A phenylalanine on a strand of the target lay where side chains from across the binder's sheet converged. The target was POC1 centriolar protein homolog B from hard ticks (Ixodidae), possibly a single domain of it, and the binder was a 66-residue miniprotein. All structures and outcomes described here came from model predictions, and none from experiment.

Target sequence: MLWHLKEEKRALKLEGHKDSVFGVRFAPSGQCLASASRDMTVRFWITNTKYECKVLKAHTAAVRSLDFSPDGQSLATASDDKTVKVWSVQRQRVVCSLAEHANWVRSVRFSADGRLLATCGDDKTLRLWDASSKMCLHCFSDLGG

Starting binder: GERYKPIIYLFKIKDKKGNIGYAALVPNYPLEHPDAEPILEIEFSKQVPKKLRKKYAKEILEWFRQ

Folding the sequences together gives this model.
Amino acid sequence: MLWHLKEEKRALKLEGHKDSVFGVRFAPSGQCLASASRDMTVRFWITNTKYECKVLKAHTAAVRSLDFSPDGQSLATASDDKTVKVWSVQRQRVVCSLAEHANWVRSVRFSADGRLLATCGDDKTLRLWDASSKMCLHCFSDLGG
Amino acid sequence: GERYKPIIYLFKIKDKKGNIGYAALVPNYPLEHPDAEPILEIEFSKQVPKKLRKKYAKEILEWFRQ
């Protein structure tokens, strides 16, 4: 039985985003939580008892999805600006920008071994990328549409 | 203040034996999708068996919907 849930008033309130939050992900180390928002930012929240966060002005439109690489060194973000960006978590700087989707990118996920990145968007494609070379390996299109 | 605040709630998850993980909860915001479900992300520590993770995740979701 989950004892601590009876004390919901003890939750840490992570405030700062200026619009809807569309995704949250824990870093594999457990040291931080990352969040993605319609306010075009990603925020990194330290998982101690303080509300320390670092703000990343990640995209020029809503950030719809994010995922940490399994080793925790990279973060991928997907946005309505039609791009996916890969960030160095340590440096908090963009490593590359993937701009082949023709519409909003709704989802991004690393493979379990961290070698692949999967993205899908409103252009009705699913794309697989080599995470190290950043090259698009495959594009799967919706035949109906 | 605003009626709709984008707040992330961070919980420590414990059972009788101690800390078993963290949960992050984002309540539903009715800006674009009034029927949108809240976001719940859970990170269990590695020692928690996968069988119990599913049970605990259901209990956490039920608690939130009360």
């Amino acid at each position: 039985m989950l004892w601590h849930l009876k004390e919901e008033k003890r939750a840490l309130k992570l405030e700062g985003h200026k619009d809807s939050v569309f995704g949250v992900r824990f870093a594999p180390s457990g040291q931080c939580l990352a969040s993605a928002s319609r306010d075009m930012t990603v925020r990194f929240w330290i998982t101690n008892t303080k509300y320390e966060c670092k703000v990343l002005k990640a995209h020029t439109a809503a950030v719809r999805s994010l995922d940490f690489s399994p080793d925790g060194q990279s973060l991928a973000t997907a946005s309505d600006d039609k791009t996916v960006k890969v960030w160095s978590v340590q440096r908090q700087r963009v490593v590359c920008s993937l701009a082949e989707h023709a519409n909003w990118v709704r989802s991004v996920r690393f493979s379990a071994d961290g070698r692949l990145l999967a993205t899908c968007g409103d252009d009705k494609t699913l794309r697989l990328w080599d995470a190290s070379s950043k090259m698009c390996l495959h594009c799967f299109s919706d035949l109906g549409g | 203040g605003e009626r709709y605040k984008p707040i992330i709630y961070l919980f420590k998850i414990k059972d009788k034996k101690g800390n078993i993980g963290y949960a992050a909860l984002v309540p539903n915001y009715p800006l674009e999708h009034p029927d949108a479900e809240p976001i719940l992300e859970i990170e269990f520590s590695k020692q928690v068996p996968k069988k119990l993770r599913k049970k605990y995740a259901k209990e956490i979701l039920e608690w939130f919907r009360q």

That phenylalanine, target Phe26, belonged to a nonpolar surface that included Leu14, Val21, Val24 and Trp45. The binder's first strand paired with the target's backbone at Leu12 and Leu14, its other strands lay over the nonpolar surface, and its helix met the target's N-terminal stretch. Each mutant of the binder was compared with the working design, the best one up to that point.

For Asp15→Gly, predicted binding held about steady, and the working design stayed as it was. The aspartate, on the binder's first strand, had only grazed target Met1 and Trp3, and the glycine only grazed target His4. The carboxylate apparently had little to contribute at this margin of the site.

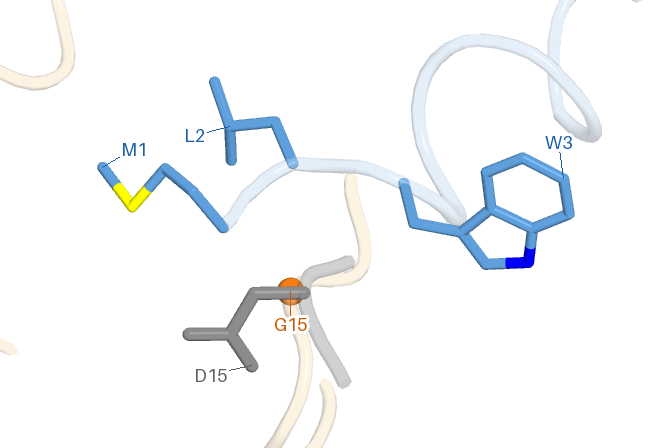
Asp15→Gly beside target Met1, Leu2 and Trp3, with the old side chain in gray, the new one in orange and the target's residues in blue. Each close-up shows one of several predicted models, with close polar atoms joined by dashes; the description keeps to bonds found in a majority of the models.

Ile60→Glu helped predicted binding, and this mutant became the working design. The isoleucine, in the binder's helix, had packed against target Leu2 and Leu5, whereas the glutamate made no lasting contact. The pose shifted: binder Tyr22 reached target Thr47, and binder Glu43 replaced Glu41 as the salt-bridge partner of target Arg25. The benefit probably came from this reseating, since the glutamate supplied no interaction of its own.

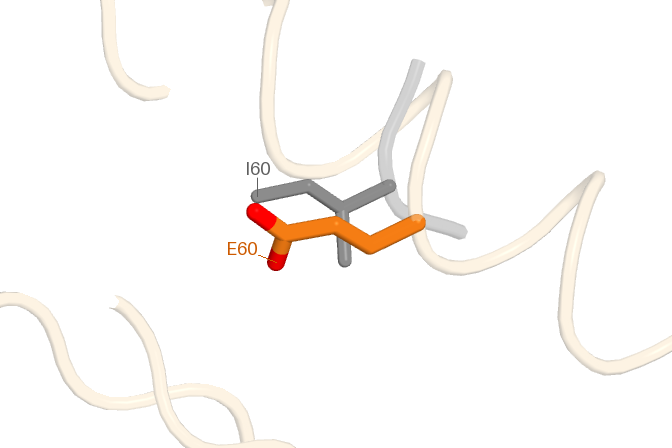
Ile60→Glu, with the old binder laid onto the new pose and no target residue near enough to draw.

The modelled outcome of Tyr22→Lys was a greatly destabilized complex, and the tyrosine was kept. On the binder's second strand, it had rested against target Phe26 and Thr47. The lysine touched both and added hydrogen bonds to Thr47 and the backbone of target Gly30, but the pose moved and binder Ile8 lost target Val21. The new polar bonds seemed a poor exchange for a broad ring beside a phenylalanine.

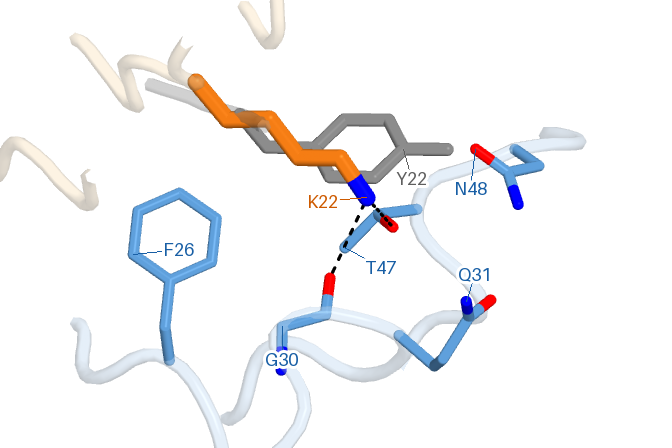
Tyr22→Lys with target Phe26, Gly30 and Thr47.

The Tyr9→Asp mutant, set against the working design, was predicted to be a far weaker binder and was dropped. The tyrosine, on the first strand, had packed against target Ala11 and Lys13. The aspartate kept the alanine contact and formed a salt bridge with the lysine, yet the pose shifted and binder Gln47 lost its hydrogen bond to the backbone of target Pro28. A ring lying along the lysine's hydrocarbon stem may have been worth more than a charge at its tip.

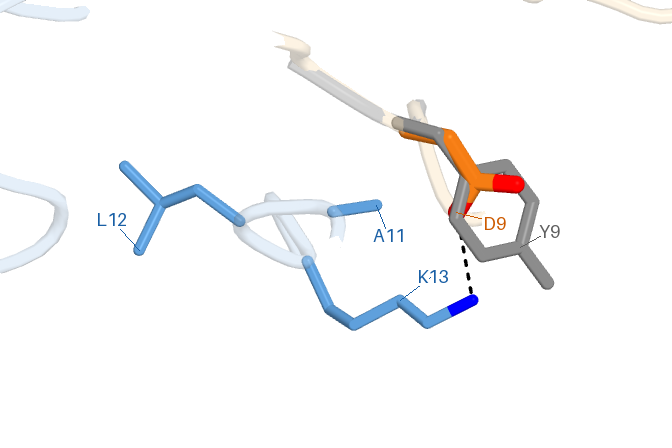
Tyr9→Asp with target Ala11, Leu12 and Lys13.

For Val26→Phe, predicted binding was higher, and the mutation was carried forward. The valine, on the second strand, had touched target Val21 and Val24, and the ring extended this packing to target Gly23. Glycine leaves its backbone exposed, which plausibly offered a flat seat for an aromatic group. Binder Ala24 lost target Leu33, but binder Asn28 gained target Phe22, and the backbone of binder Tyr29 formed hydrogen bonds to target Ser20 and Arg38.

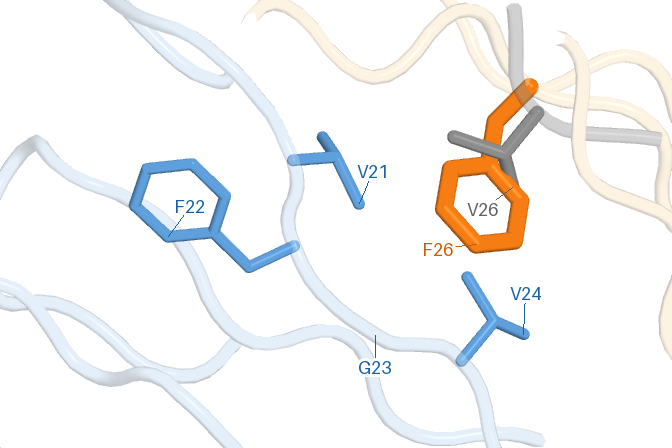
Val26→Phe with target Val21, Phe22, Gly23 and Val24.

Glu41→Phe hurt predicted binding and was not kept. By now this third-strand glutamate merely brushed target Phe22, and the phenylalanine found no stable partner. Target Arg38 lost its salt bridge with binder Glu32 and its hydrogen bond with binder Tyr29, gaining only packing from binder Leu31. The cost therefore seemed indirect, arising in the neighboring loop.

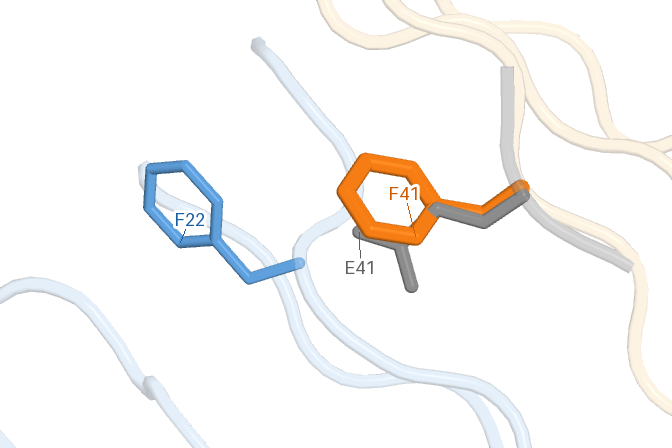
Glu41→Phe near target Phe22.

Lys12→Arg left the modelled complex about as stable as before, and the lysine stayed. It had made only glancing contact with target Trp3 from the first strand, and the arginine held no persistent contact. Exchanging one long cation for another at the periphery made little apparent difference.

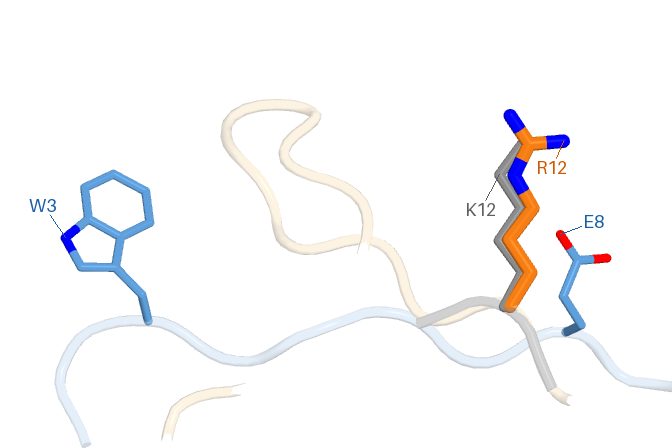
Lys12→Arg near target Trp3 and Glu8.

The Ala23→Gln mutant was computed to bind much more weakly than the working design, which was retained. Both side chains, on the second strand, scarcely reached target Phe26. The pose nevertheless shifted, and the hydrogen bonds from binder Tyr29 to target Ser20 and Arg38 and from binder Gln47 to target Pro28 disappeared. The glutamine may have disturbed the binder's own packing, although its contacts did not reveal a cause.

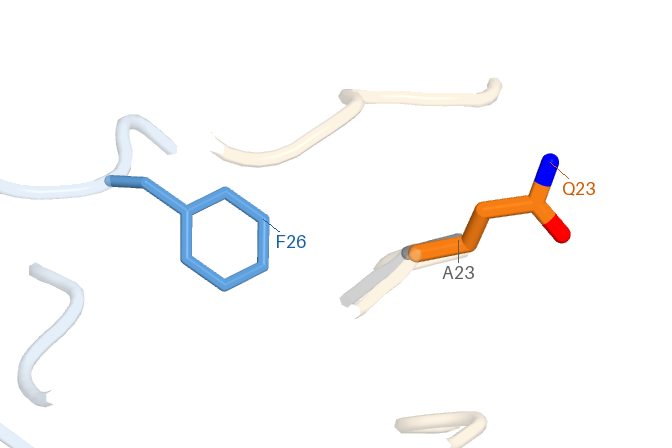
Ala23→Gln near target Phe26.

For Ile8→Lys, predicted binding was far lower, and the mutant was set aside. The isoleucine had paired its backbone with target Leu14 and packed its side chain among target Leu14, Val21, Val24 and Trp45. With lysine, the binder could not be placed with any confidence. Burying a charge in so nonpolar a pocket would be costly, which probably explained the result.

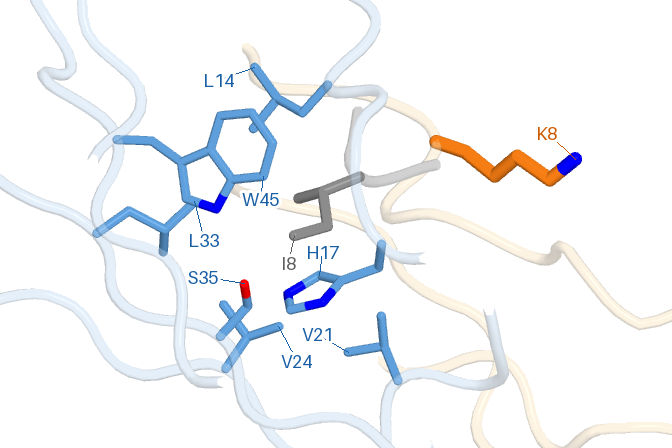
Ile8→Lys with target Leu14, Val21, Val24 and Trp45.

Leu10→Asn severely hurt predicted binding and was also discarded. The leucine had continued the strand pairing, at target Leu12, while packing against target Leu12, Leu14, Phe26 and Thr47. No reliable pose emerged for the mutant. Asparagine is similar in shape, but its amide needs hydrogen-bond partners that this largely nonpolar patch was unlikely to supply.

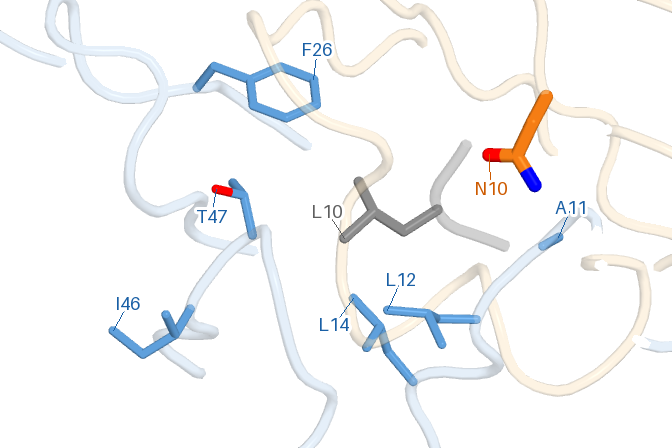
Leu10→Asn, laid onto the earlier design's pose, with target Leu12, Leu14, Phe26 and Thr47.

The computed outcome of Pro6→Gln was a less stable complex, so the proline remained. Both residues, in the loop before the first strand, packed against target His17, Lys18 and Asp19. In the mutant, binder Lys5 gained a salt bridge to target Asp19 and a backbone bond to target Val21, but binder Tyr29 lost its bonds to target Ser20 and Arg38. Proline's rigidity may have held this loop in a position that suited its neighbors.

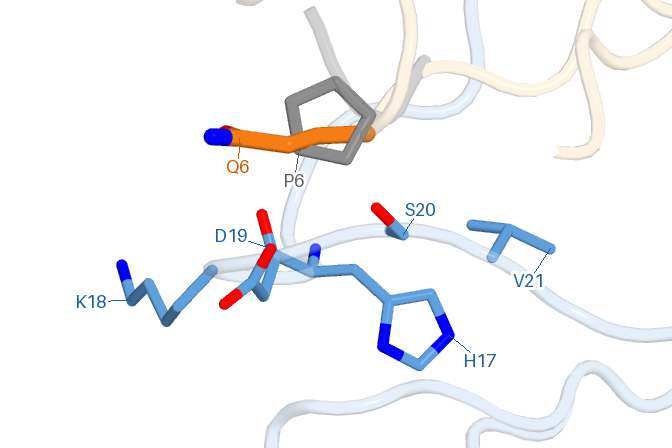
Pro6→Gln with target His17, Lys18 and Asp19.

The Glu43→Met mutant was predicted to be roughly equivalent to the working design and did not replace it. The third-strand glutamate had packed against target Arg25 and Phe26 and formed a salt bridge with the arginine. Methionine gave up the bridge, kept the packing and reached target Val24 as well. The added nonpolar contact may have offset the lost ion pair.

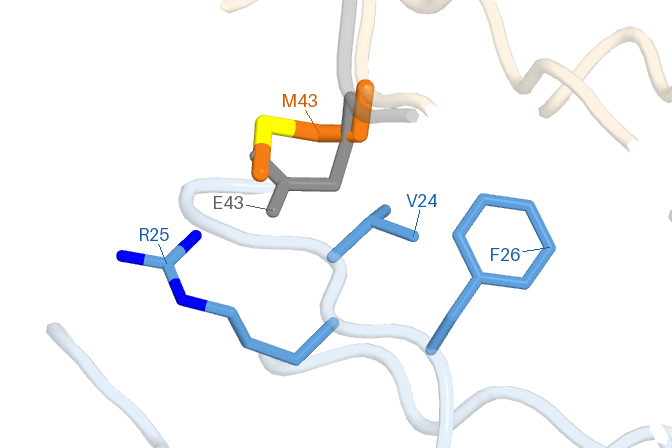
Glu43→Met with target Val24, Arg25 and Phe26.

For Ala24→Trp, predicted binding fell sharply, and the alanine was retained. Its methyl group, on the second strand, had sat directly against target Phe26. The tryptophan mutant yielded no dependable pose, most likely because an indole could not fit where the two surfaces approached so closely.

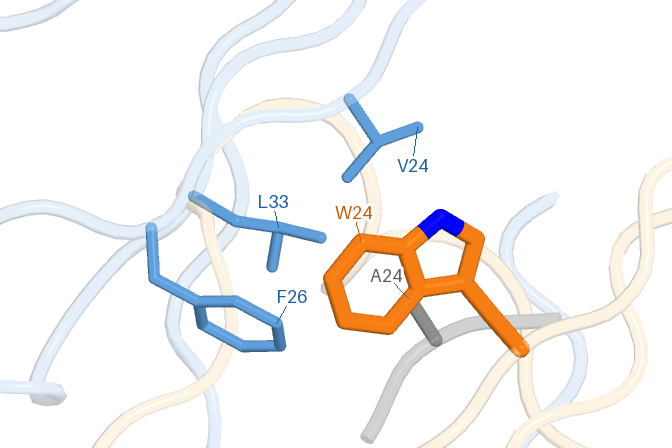
Ala24→Trp, laid onto the earlier design's pose, with target Val24, Phe26 and Leu33.

Ile7→His helped predicted binding and entered the working design. Both side chains, just ahead of the first strand, packed against target Lys13 and Glu15, so the contacts did not explain the gain. A polar imidazole might simply have been a better neighbor for these charged residues than a hydrocarbon was.

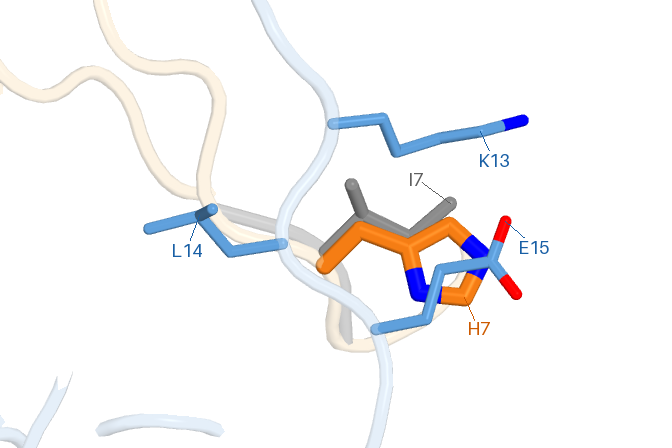
Ile7→His with target Lys13, Leu14 and Glu15.

Ile8→Val destabilized the modelled complex and was not adopted. The valine preserved the backbone bond to target Leu14 and the packing against target Leu14, Val21 and Val24, but no longer reached target Trp45. Being one carbon shorter, it apparently left the pocket underfilled. Together with the lysine mutant, this suggested that the position needed both nonpolar character and sufficient reach.

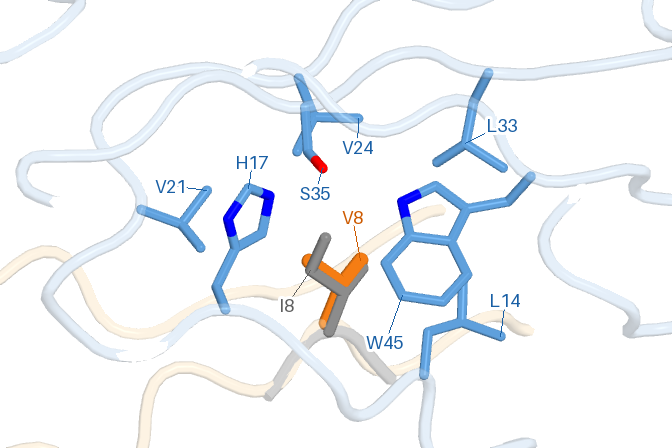
Ile8→Val with target Leu14, Val21, Val24 and Trp45.

The Ala23→Tyr mutant was a weaker predicted binder than the working design, and alanine again stayed. Like the alanine, the tyrosine hardly met target Phe26. Binder Leu10 gained target Leu33, while binder Pro6 lost target His17 and binder Trp63 lost target Ala11. Both enlargements here were unfavorable, perhaps through strain within the binder, but size alone could not explain why tyrosine cost less than glutamine.

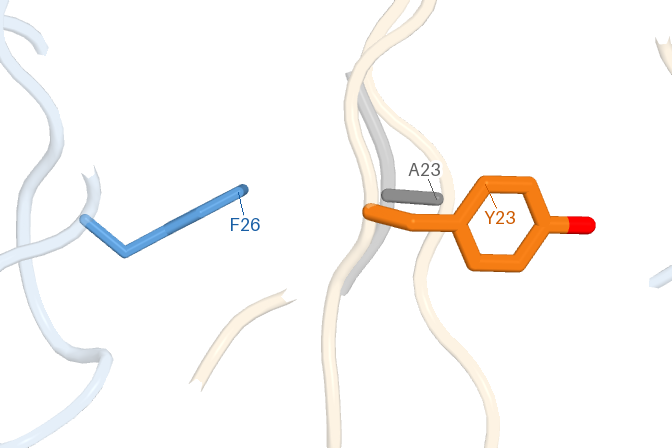
Ala23→Tyr near target Phe26.

For Val48→Ile, predicted binding was essentially steady, and the working design was unchanged. Neither side chain, in the loop after the third strand, kept in contact with the target, so the extra carbon had no evident surface to cover.

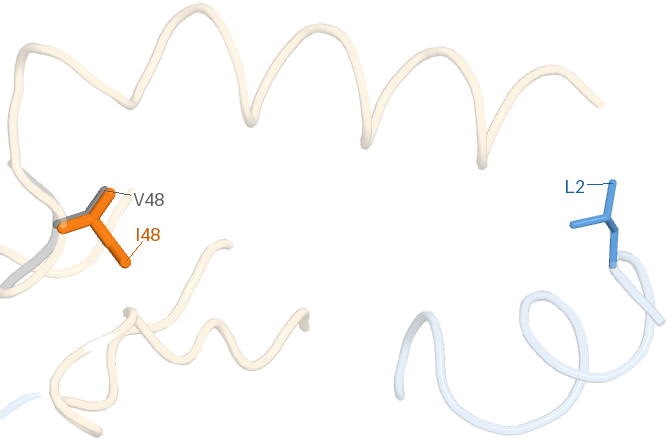
Val48→Ile, with target Leu2 drawn.

Phe26→Ile in the binder greatly hurt predicted binding, and the phenylalanine was kept. Like the original valine, isoleucine packed against target Val21 and Val24 but missed target Gly23. Binder Asn28 also lost its hydrogen bond to the backbone of target Phe22. With both branched aliphatic residues faring worse than the ring, the advantage seemed to lie in a flat side chain long enough to cover the glycine.

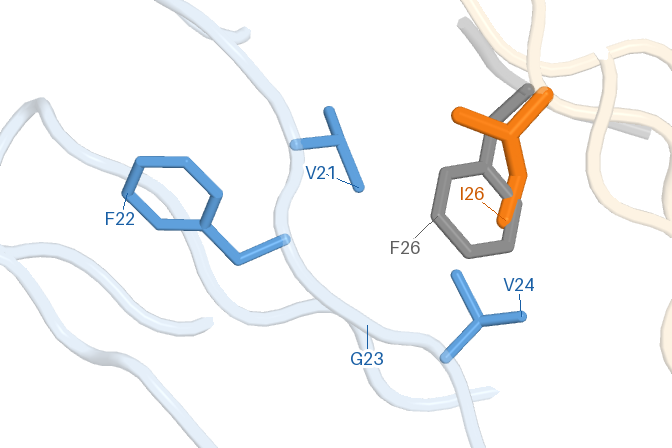
Binder Phe26→Ile with target Val21, Phe22, Gly23 and Val24.

The predicted outcome of Pro27→Tyr was a destabilized complex, and the proline was retained. On the second strand, it had lightly touched target Ser20 and Val21, whereas the tyrosine made no sustained contact. Binder Pro6 traded target Lys18 for Ser20 and Val21, and binder His7 lost target Lys13. The proline may have served mainly to shape the backbone beside the binder's Phe26.

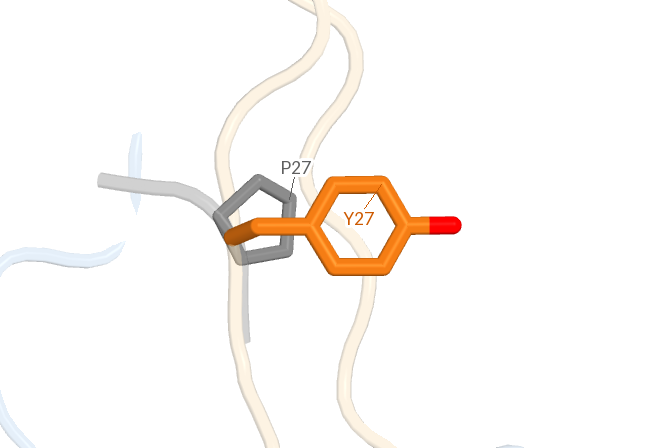
Pro27→Tyr, with no target residue near enough to draw.

The best design overall carried Ile60→Glu, Val26→Phe and Ile7→His. It was predicted to bind far better than the starting binder, with a confidently modelled interface.

Final binder: GERYKPHIYLFKIKDKKGNIGYAALFPNYPLEHPDAEPILEIEFSKQVPKKLRKKYAKEELEWFRQ

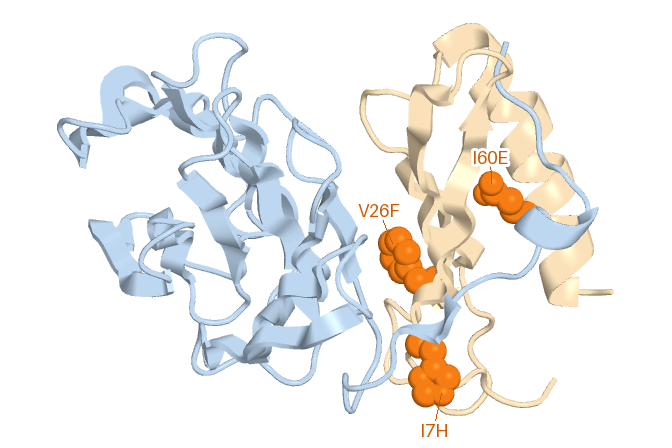
The whole final complex, with the target in pale blue, the binder in pale orange and the side chains that differ from the start as orange spheres.

For this target, the predictions favored a binder strand paired with target Leu12 and Leu14 and anchored by nonpolar side chains: isoleucine at binder position 8, reaching target Trp45, and leucine at position 10, against target Leu14 and Phe26. They favored aromatic rings at binder position 9, along target Lys13, at position 22, beside target Phe26, and at position 26, over target Gly23. Alanine was preferred at binder positions 23 and 24, and proline at 6 and 27. Toward the edges, histidine suited binder position 7, glutamate was preferred at 41 and 60, and position 43 accepted either glutamate or methionine. Binder positions 12, 15 and 48 tolerated the changes tried.

The predictions disfavored charged or polar groups in the nonpolar center, a shortened anchor at binder position 8, and bulk at the closely packed position 24. They also disfavored giving up an aromatic ring, even for a new salt bridge or hydrogen bond. Several weaker mutants lost the bonds between the binder's Tyr29 loop and target Ser20 or Arg38, which suggested that these were worth preserving too.